# Tuning an antibody interface on an archaeal eL8-family protein

An exposed tryptophan surrounded by charged side chains poses a mixed problem for a binder, which must cover a greasy ring while accommodating the acids and bases beside it. The site studied here had that character, spread over a helix and nearby loops of an archaeal ribosomal protein eL8/eL30/eS12/Gadd45 domain-containing protein. The binder was an antibody Fv. All structures and binding effects described here came from prediction, and none was measured.

Target sequence, possibly a single domain of the protein: MDYNWELGRLKETGKFVLGEKTTKKLVKKGEVKAVLFANEPHLKSEFDQTKSPKFTVPLNSLQLGNLFGKPYPVSMIGVIDSGVSQFRENE

Starting heavy and light variable domains: VH: QVQLQQSGAELVRPGTSVKVSCKASGYTDPFYILQWIKQRPGQGLEWIGVIIHGFFYEDYNANFKGKATLTADKSSSIVYMQLSSLTSDDSAVYFCARLLFPYDNDTYYWGQGTTLTVSS VL: DVVMTQTPLSLPVSLGDQASISCSSSQSLLDSDGNTFFHWYLQKPGQSPKLLIYKISNRASGVPDRFSGSGSGTYFTLKISRVEAEDLGVYFCSQEKGPHITFGGGTKLEIK

Predicted starting complex, target first:
Amino acid sequence: MDYNWELGRLKETGKFVLGEKTTKKLVKKGEVKAVLFANEPHLKSEFDQTKSPKFTVPLNSLQLGNLFGKPYPVSMIGVIDSGVSQFRENE
Amino acid sequence: QVQLQQSGAELVRPGTSVKVSCKASGYTDPFYILQWIKQRPGQGLEWIGVIIHGFFYEDYNANFKGKATLTADKSSSIVYMQLSSLTSDDSAVYFCARLLFPYDNDTYYWGQGTTLTVSS
Amino acid sequence: DVVMTQTPLSLPVSLGDQASISCSSSQSLLDSDGNTFFHWYLQKPGQSPKLLIYKISNRASGVPDRFSGSGSGTYFTLKISRVEAEDLGVYFCSQEKGPHITFGGGTKLEIK
């Protein structure tokens, strides 16, 4: 998977939520198609515990936040609709 | 409404370089995907490559690797295509376009085209 | 990359005729989520291409219902039920699954 391309496709055509709290709330409701994690070592335990389809993208949390127009770090993204991106079940 | 405005026609000598611009307006988000397409006179459309403004991503048609370089201005909505080592084969109209749009509408945008003439 | 093969290269018609243009792909364009990013464009002299049909069969805004698209997988067809003078030009098919995009070679619709 070309993660940089797929992040662009997700942002252009998908539906998503930013942040751990919001993402986890929607995961409990069964409304999340995939969970994206920033590439940071301290997220490994949270990644391993996640049951939904999951991906680590090649960005740190500050870069991921900036990509989505936020001045703060984003460690986790909940994908509601992948759009034309490949962030869905079976990677 | 989104619009793609390209820079004007270029007349250049072989062996030089040229930089064509594409300015997107009407976006409220600094993040967007732009394609570049070549069309020689009386011929079909040839995809050059893609760039994502607001993210460091570009990819190229293998036939244009080393010929075309796509860049984006961080402080503006302008994307550039530079063509190097120009020959008469580079004489064409070049389009920038926004493709790959949402499922439930037909939102596509093509720039007006930039005519490049390479003459000795 | 996906090769798009378009036929015919030239299609001479009389006004009021039905016209049919075909395009095939070297591999299936069906995405894993059921989408097919296959489109038809019309380019008139001196203009940028304009979208006619997107995702096989959906008419773009402002496109008359005499245009229809059909197909699946690797084979696609554009039909014009009654050709009008404004329909003349070059028709291109495209696959836009990305990141690499490819176009058919074009079909010139022209008066006999």

Residues are numbered sequentially along each chain, without an antibody numbering scheme. Each step was applied to the baseline, the best design up to that point, and compared with it.

## 1. Heavy 31, 32 and 50, light 33

Changing heavy Phe31 to Arg, heavy Tyr32 to Leu, heavy Val50 to Asp and light Asp33 to Tyr lowered predicted affinity. In the baseline, Phe31 lay against target Gly8 and Lys11, Tyr32 grazed target Glu12, Val50 met target Trp5, and Asp33 rested on target Arg88. The variant could not be placed reliably, so its contacts were unknown. Introducing charges at nonpolar contacts may have hurt, although no change was isolated. The baseline stayed.

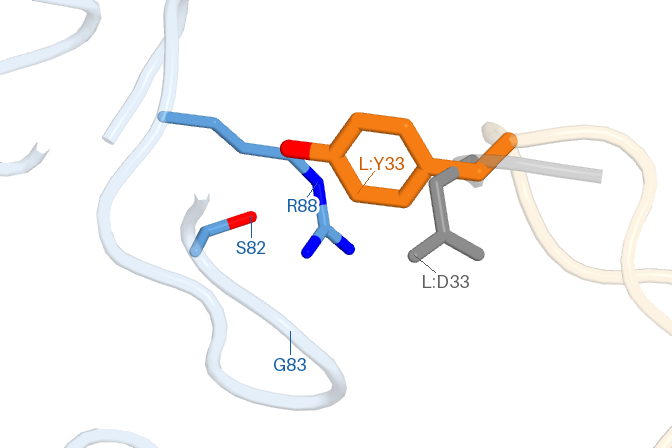
Light Asp33 to Tyr, overlaid on the baseline pose near target Ser82, Gly83 and Arg88, with the old side chain gray, the new one orange and target residues blue. The close-ups each come from a single predicted structure, whose polar contacts are dashed; only those that persist from model to model count as bonds in the text.

## 2. Heavy 98

With heavy Arg98 changed to Tyr, predicted affinity was lower. This CDR-H3 arginine had formed a salt bridge with target Glu12. Tyrosine can donate a hydrogen bond but offers no positive charge, which probably explained the loss, though the variant's binding geometry was uncertain. Arg98 was retained.

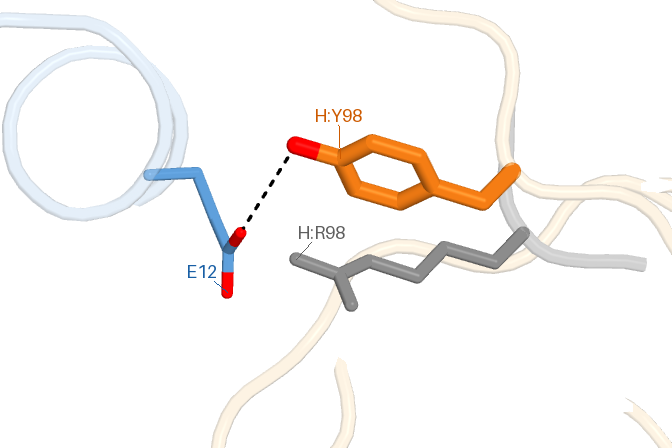
Heavy Arg98 to Tyr, with target Glu12.

## 3. Heavy 31, light 97

Heavy Phe31 to His and light Lys97 to Glu together gave lower predicted affinity and were dropped. Histidine offered a smaller, more polar ring for covering target Gly8 and Lys11. Lys97 had made a backbone hydrogen bond to target Arg9, a link that glutamate could in principle preserve. No dependable model emerged to show which change mattered.

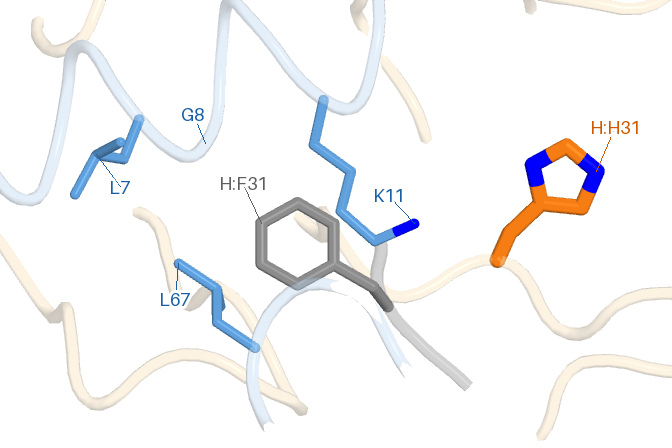
Heavy Phe31 to His, overlaid on the baseline pose near target Leu7, Gly8, Lys11 and Leu67.

## 4. Heavy 35 and 50, light 33 and 97

This step combined heavy Gln35 to Gly, heavy Val50 to Ile, light Asp33 to Phe and light Lys97 to Leu, and predicted affinity was lower. Gln35 had brushed target Trp5 and Val50 had pressed against it, so removing one side chain and enlarging the other may have distorted the ring's seat. The light changes removed charges near target Arg88 and Arg9. The complex was left unresolved, and the baseline stood.

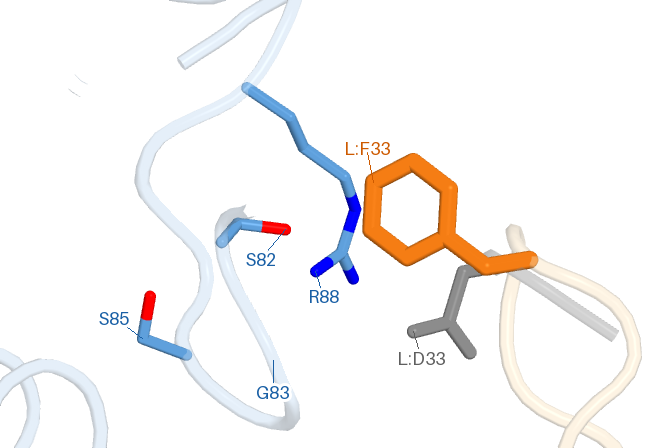
Light Asp33 to Phe, overlaid on the baseline pose near target Ser82, Gly83, Ser85 and Arg88.

## 5. Heavy 52, light 99

Heavy Ile52 to Phe, paired with light Pro99 to Tyr, reduced predicted affinity. Both original residues touched target Trp5, from CDR-H2 and CDR-L3 respectively. Bulky, rigid rings may have crowded the tryptophan, but the model was too uncertain to confirm this. Neither change was kept.

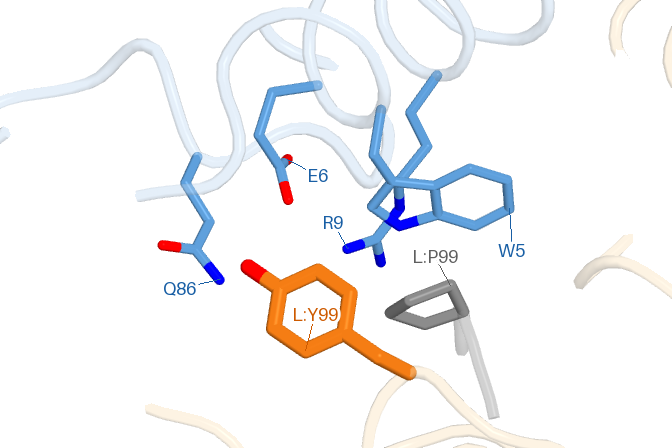
Light Pro99 to Tyr, overlaid on the baseline pose near target Trp5, Glu6, Arg9 and Gln86.

## 6. Heavy 55

Predicted affinity fell when heavy Phe55 was changed to Gln. The CDR-H2 phenyl ring had covered target Asn4 and Leu67. No trustworthy arrangement was found for the variant, but a flexible, polar amide would plausibly make a poorer partner for leucine. Phe55 remained.

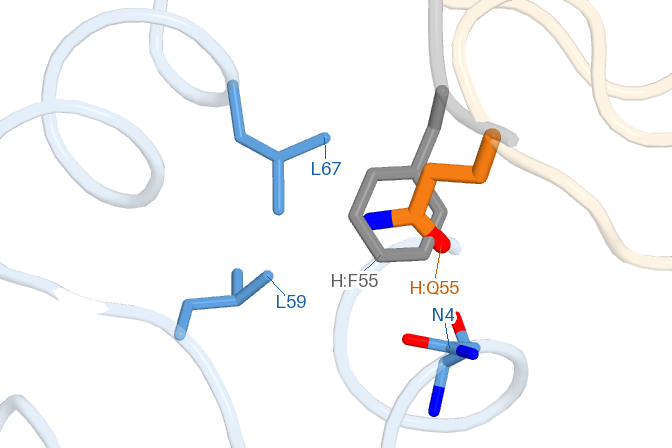
Heavy Phe55 to Gln, with target Asn4, Leu59 and Leu67.

## 7. Heavy 50

Changing heavy Val50 to Pro left predicted affinity lower. Valine had supplied a compact hydrophobic surface for target Trp5. Proline is also nonpolar, but it removes a backbone NH and restricts the chain, which may have disturbed the start of CDR-H2. Its own contacts could not be established, and valine was kept.

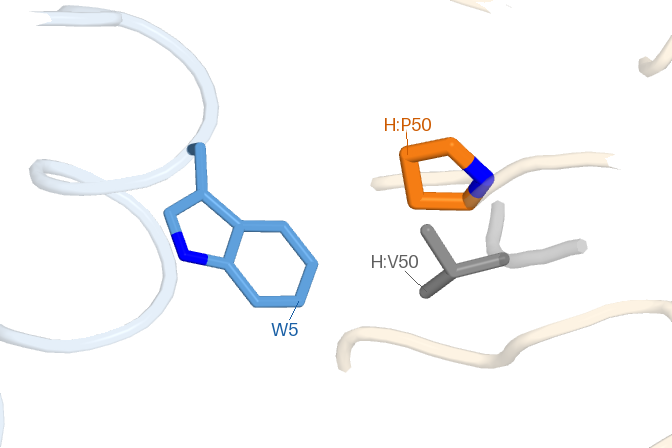
Heavy Val50 to Pro, with target Trp5.

## 8. Heavy 57, light 99

Heavy Tyr57 to Lys and light Pro99 to Phe produced a design with lower predicted affinity, which was set aside. Tyr57 had hydrogen-bonded to target Asp2 while lying across Asp2, Asn4 and Trp5. Lysine might pair with the aspartate but lacks that flat face, and phenylalanine added bulk where Pro99 had met the tryptophan. With the orientation in doubt, either remained a possible cause.

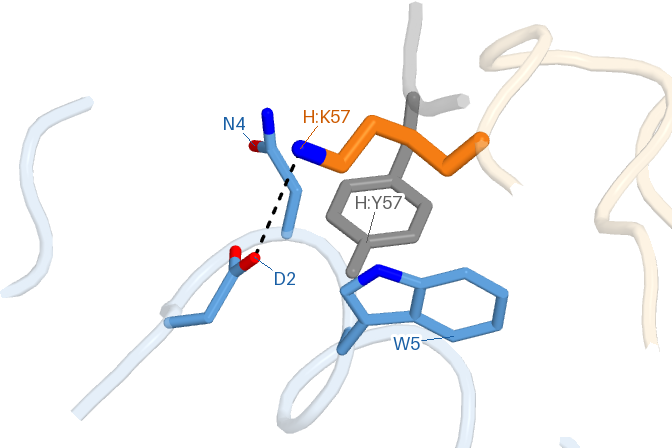
Heavy Tyr57 to Lys, with target Asp2, Asn4 and Trp5.

## 9. Heavy 98, light 99

After heavy Arg98 to Ser and light Pro99 to Thr, predicted affinity was lower, and the baseline held. Serine could not replace the salt bridge to target Glu12, echoing step 2. Threonine gave up proline's rigidity beside target Trp5. No reliable structure was available to separate these effects.

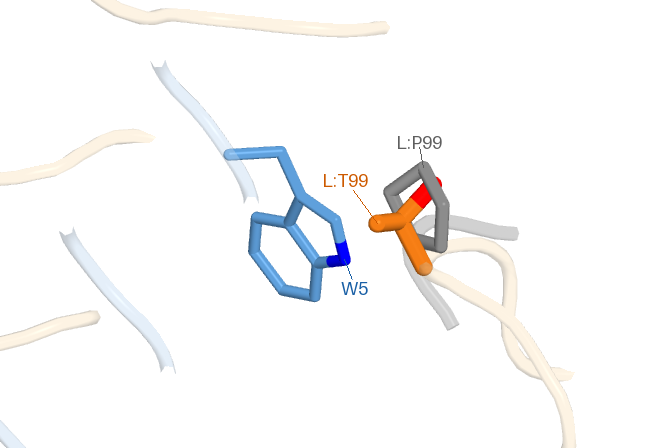
Light Pro99 to Thr, overlaid on the baseline pose beside target Trp5.

## 10. Heavy 31 and 57

The pairing of heavy Phe31 to Asp with heavy Tyr57 to Met lowered predicted affinity. Aspartate might have attracted target Lys11, but it could not cover target Gly8 as a ring did. Methionine lacked the hydroxyl available to target Asp2. Lost aromatic surface was a reasonable suspect, though the variant was not modelled with confidence. Both changes were discarded.

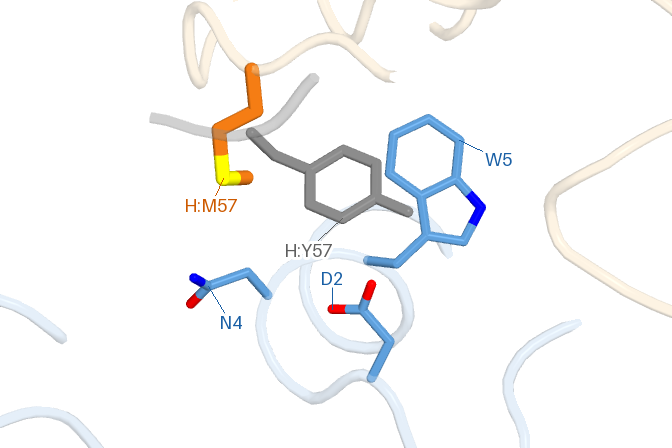
Heavy Tyr57 to Met, with target Asp2, Asn4 and Trp5.

## 11. Light 33

Light Asp33 to Glu, made alone, gave lower predicted affinity. The CDR-L1 aspartate had rested against target Arg88, and glutamate preserved its charge while adding a methylene. The position may therefore prefer a short side chain, which would also fit the tyrosine and phenylalanine variants. An ambiguous model left this unconfirmed, and Asp33 stayed.

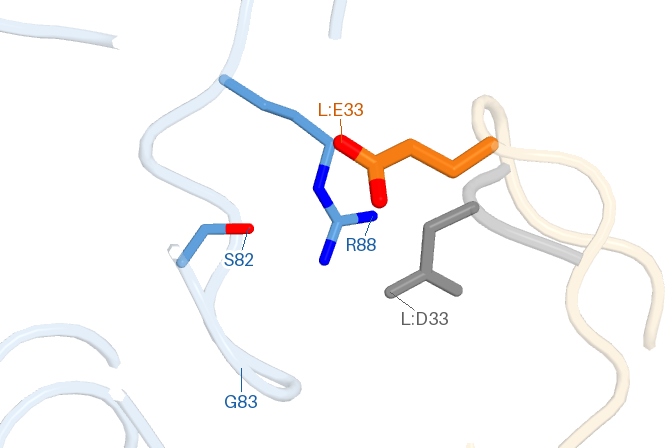
Light Asp33 to Glu, with target Ser82, Gly83 and Arg88.

## 12. Heavy 31, 57 and 103, light 99

Heavy Phe31 to Tyr, heavy Tyr57 to Trp, heavy Tyr103 to Lys and light Pro99 to Leu jointly reduced predicted affinity. Positions 31, 57 and 99 all gained bulk against the target helix carrying Trp5 and Gly8, possibly too much. Tyr103 had only skimmed target Thr13, Asp81 and Gly83. The new contacts were indeterminate, so no single change could be blamed, and the set was dropped.

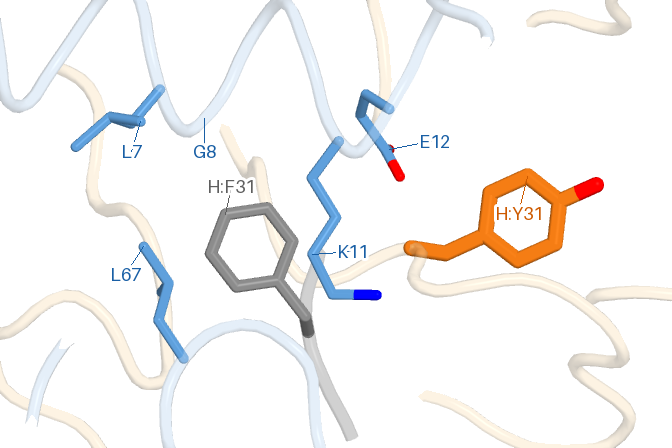
Heavy Phe31 to Tyr, overlaid on the baseline pose near target Leu7, Gly8, Lys11, Glu12 and Leu67.

## 13. Heavy 57 and 98, light 31 and 98

Combining heavy Tyr57 to Leu, heavy Arg98 to His, light Asp31 to Tyr and light Gly98 to Val resulted in lower predicted affinity. Leucine could not hydrogen-bond to target Asp2, and mostly neutral histidine was a doubtful partner for target Glu12. Light Asp31 had formed a salt bridge with target Arg88, while light Gly98 had just reached target Trp5. No clear binding mode emerged to rank these effects, and the baseline was unchanged.

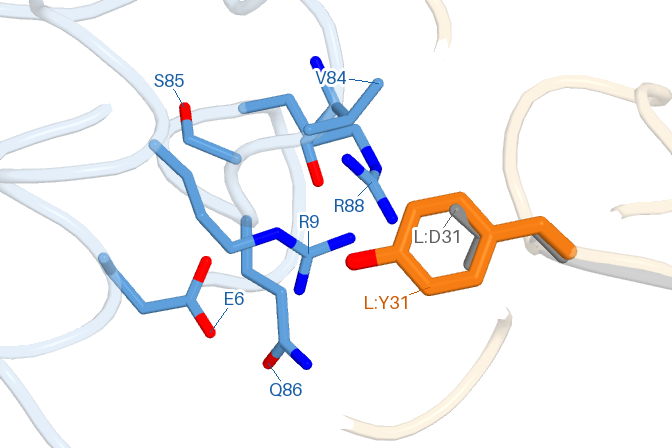
Light Asp31 to Tyr, overlaid on the baseline pose near target Glu6, Arg9, Val84, Ser85, Gln86 and Arg88.

## 14. Heavy 52 and 103

With heavy Ile52 to Met and heavy Tyr103 to Lys, predicted affinity was much higher. Met52 kept the contact with target Trp5 and extended to target Gly8. Its slender, flexible chain may have followed the helix surface better than branched isoleucine or the phenylalanine of step 5. In CDR-H3, Lys103 replaced tyrosine's glancing contacts with a salt bridge to target Asp81.

Either change or both could have supplied the gain. The same lysine had appeared in step 12, so its companions evidently mattered. This design became the baseline.

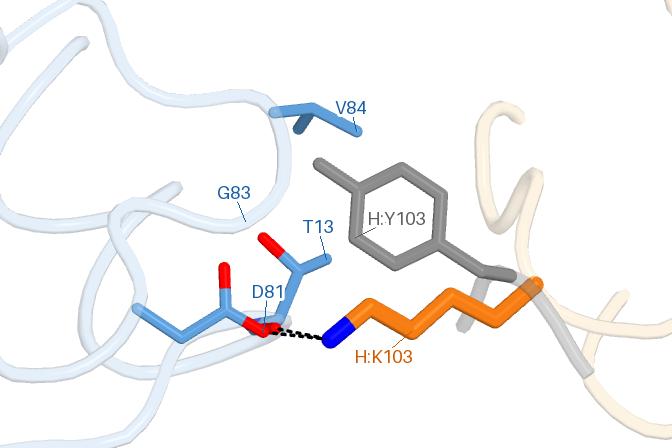
Heavy Tyr103 to Lys, with target Thr13, Asp81, Gly83 and Val84.

## 15. Light 31

Light Asp31 to Tyr, now on its own, raised predicted affinity. In the baseline, the aspartate had hydrogen-bonded to target Gln86 and formed a salt bridge with target Arg88. Tyrosine held no persistent target contact in this model, so the contacts did not explain the improvement. The result suggested that the loss in step 13 arose from the other changes or the earlier background. Tyr31 was carried forward.

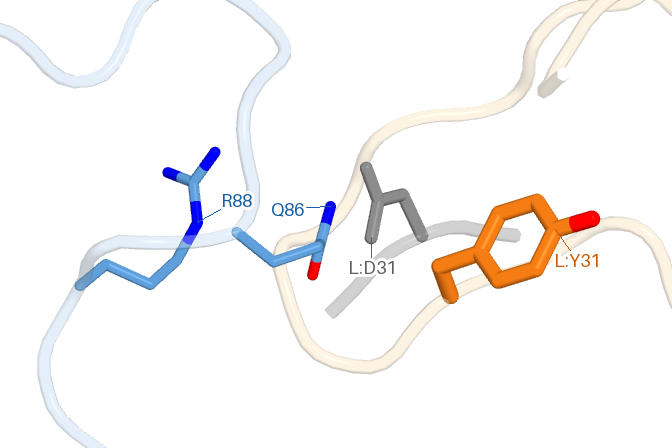
Light Asp31 to Tyr, with target Gln86 and Arg88.

## 16. Heavy 56, 105 and 108, light 56

Heavy Phe56 to Pro, heavy Asn105 to Gly, heavy Tyr108 to His and light Ile56 to Val together gave higher predicted affinity. None of these positions touched the target consistently, before or after. Elsewhere, light Ser32 gained a backbone hydrogen bond to target Glu91, and light Asp33 lost its packing against target Arg88. An indirect effect on loop shape was possible, but no individual change could be credited. All four were kept.

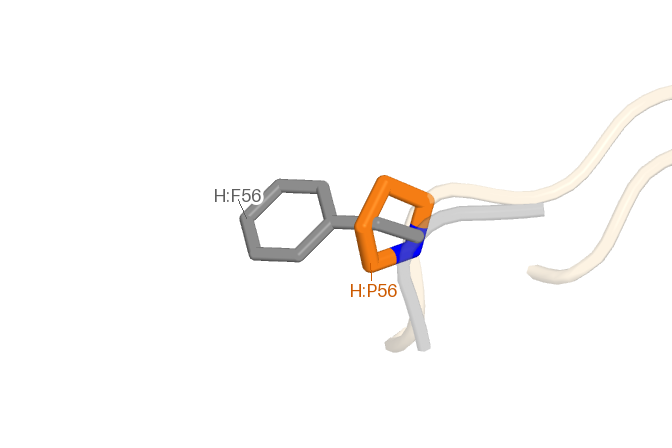
Heavy Phe56 to Pro, with no target residue close enough to be drawn.

## The resulting design

The design from step 16 was the best overall, with far higher predicted affinity than the start and a confidently modelled interface. It carried heavy Met52, Pro56, Lys103, Gly105 and His108, and light Tyr31 and Val56.

Final sequences: VH: QVQLQQSGAELVRPGTSVKVSCKASGYTDPFYILQWIKQRPGQGLEWIGVIMHGFPYEDYNANFKGKATLTADKSSSIVYMQLSSLTSDDSAVYFCARLLFPKDGDTHYWGQGTTLTVSS VL: DVVMTQTPLSLPVSLGDQASISCSSSQSLLYSDGNTFFHWYLQKPGQSPKLLIYKVSNRASGVPDRFSGSGSGTYFTLKISRVEAEDLGVYFCSQEKGPHITFGGGTKLEIK

In the final model, light Tyr31 hydrogen-bonded to the backbone of target Val84 and lay against Val84 and Arg88, while light Asp33 formed a salt bridge with that arginine. The link from heavy Lys103 to target Asp81 was no longer evident, so it was a less secure feature.

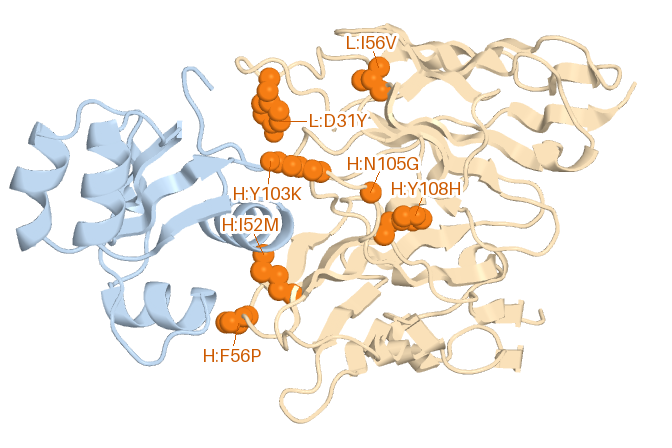
The final complex, with the target pale blue, the binder pale orange and side chains that differ from the start shown as orange spheres.

## What this target wants

The predictions favored a close, largely nonpolar seat for target Trp5, built from heavy Ile33, Val50, Met52 and Tyr57, with light Pro99 adding a backbone hydrogen bond. Aromatic heavy Phe31 and Phe55 covered the neighboring helix surface and target Leu67, and the tyrosine at heavy 57 also hydrogen-bonded to target Asp2.

Around this core, the favored design placed positive heavy Arg98 against target Glu12, acidic heavy Asp29 against target Lys11, and short, acidic light Asp33 against target Arg88. Light Tyr31 and Phe37 covered target Val84, light Ser32 bonded to the target's tail, and light Glu96 and Lys97 made backbone hydrogen bonds to target Arg9.

The predictions argued against tyrosine at heavy 98, glutamine at heavy 55, proline at heavy 50 and glutamate at light 33, each tested alone. Every design that replaced heavy Phe31, heavy Tyr57 or light Pro99 also had lower predicted affinity, though always with other changes present. They favored keeping these positions intact and exploring the rim and supporting loops, where even an existing salt bridge could be given up with a predicted gain.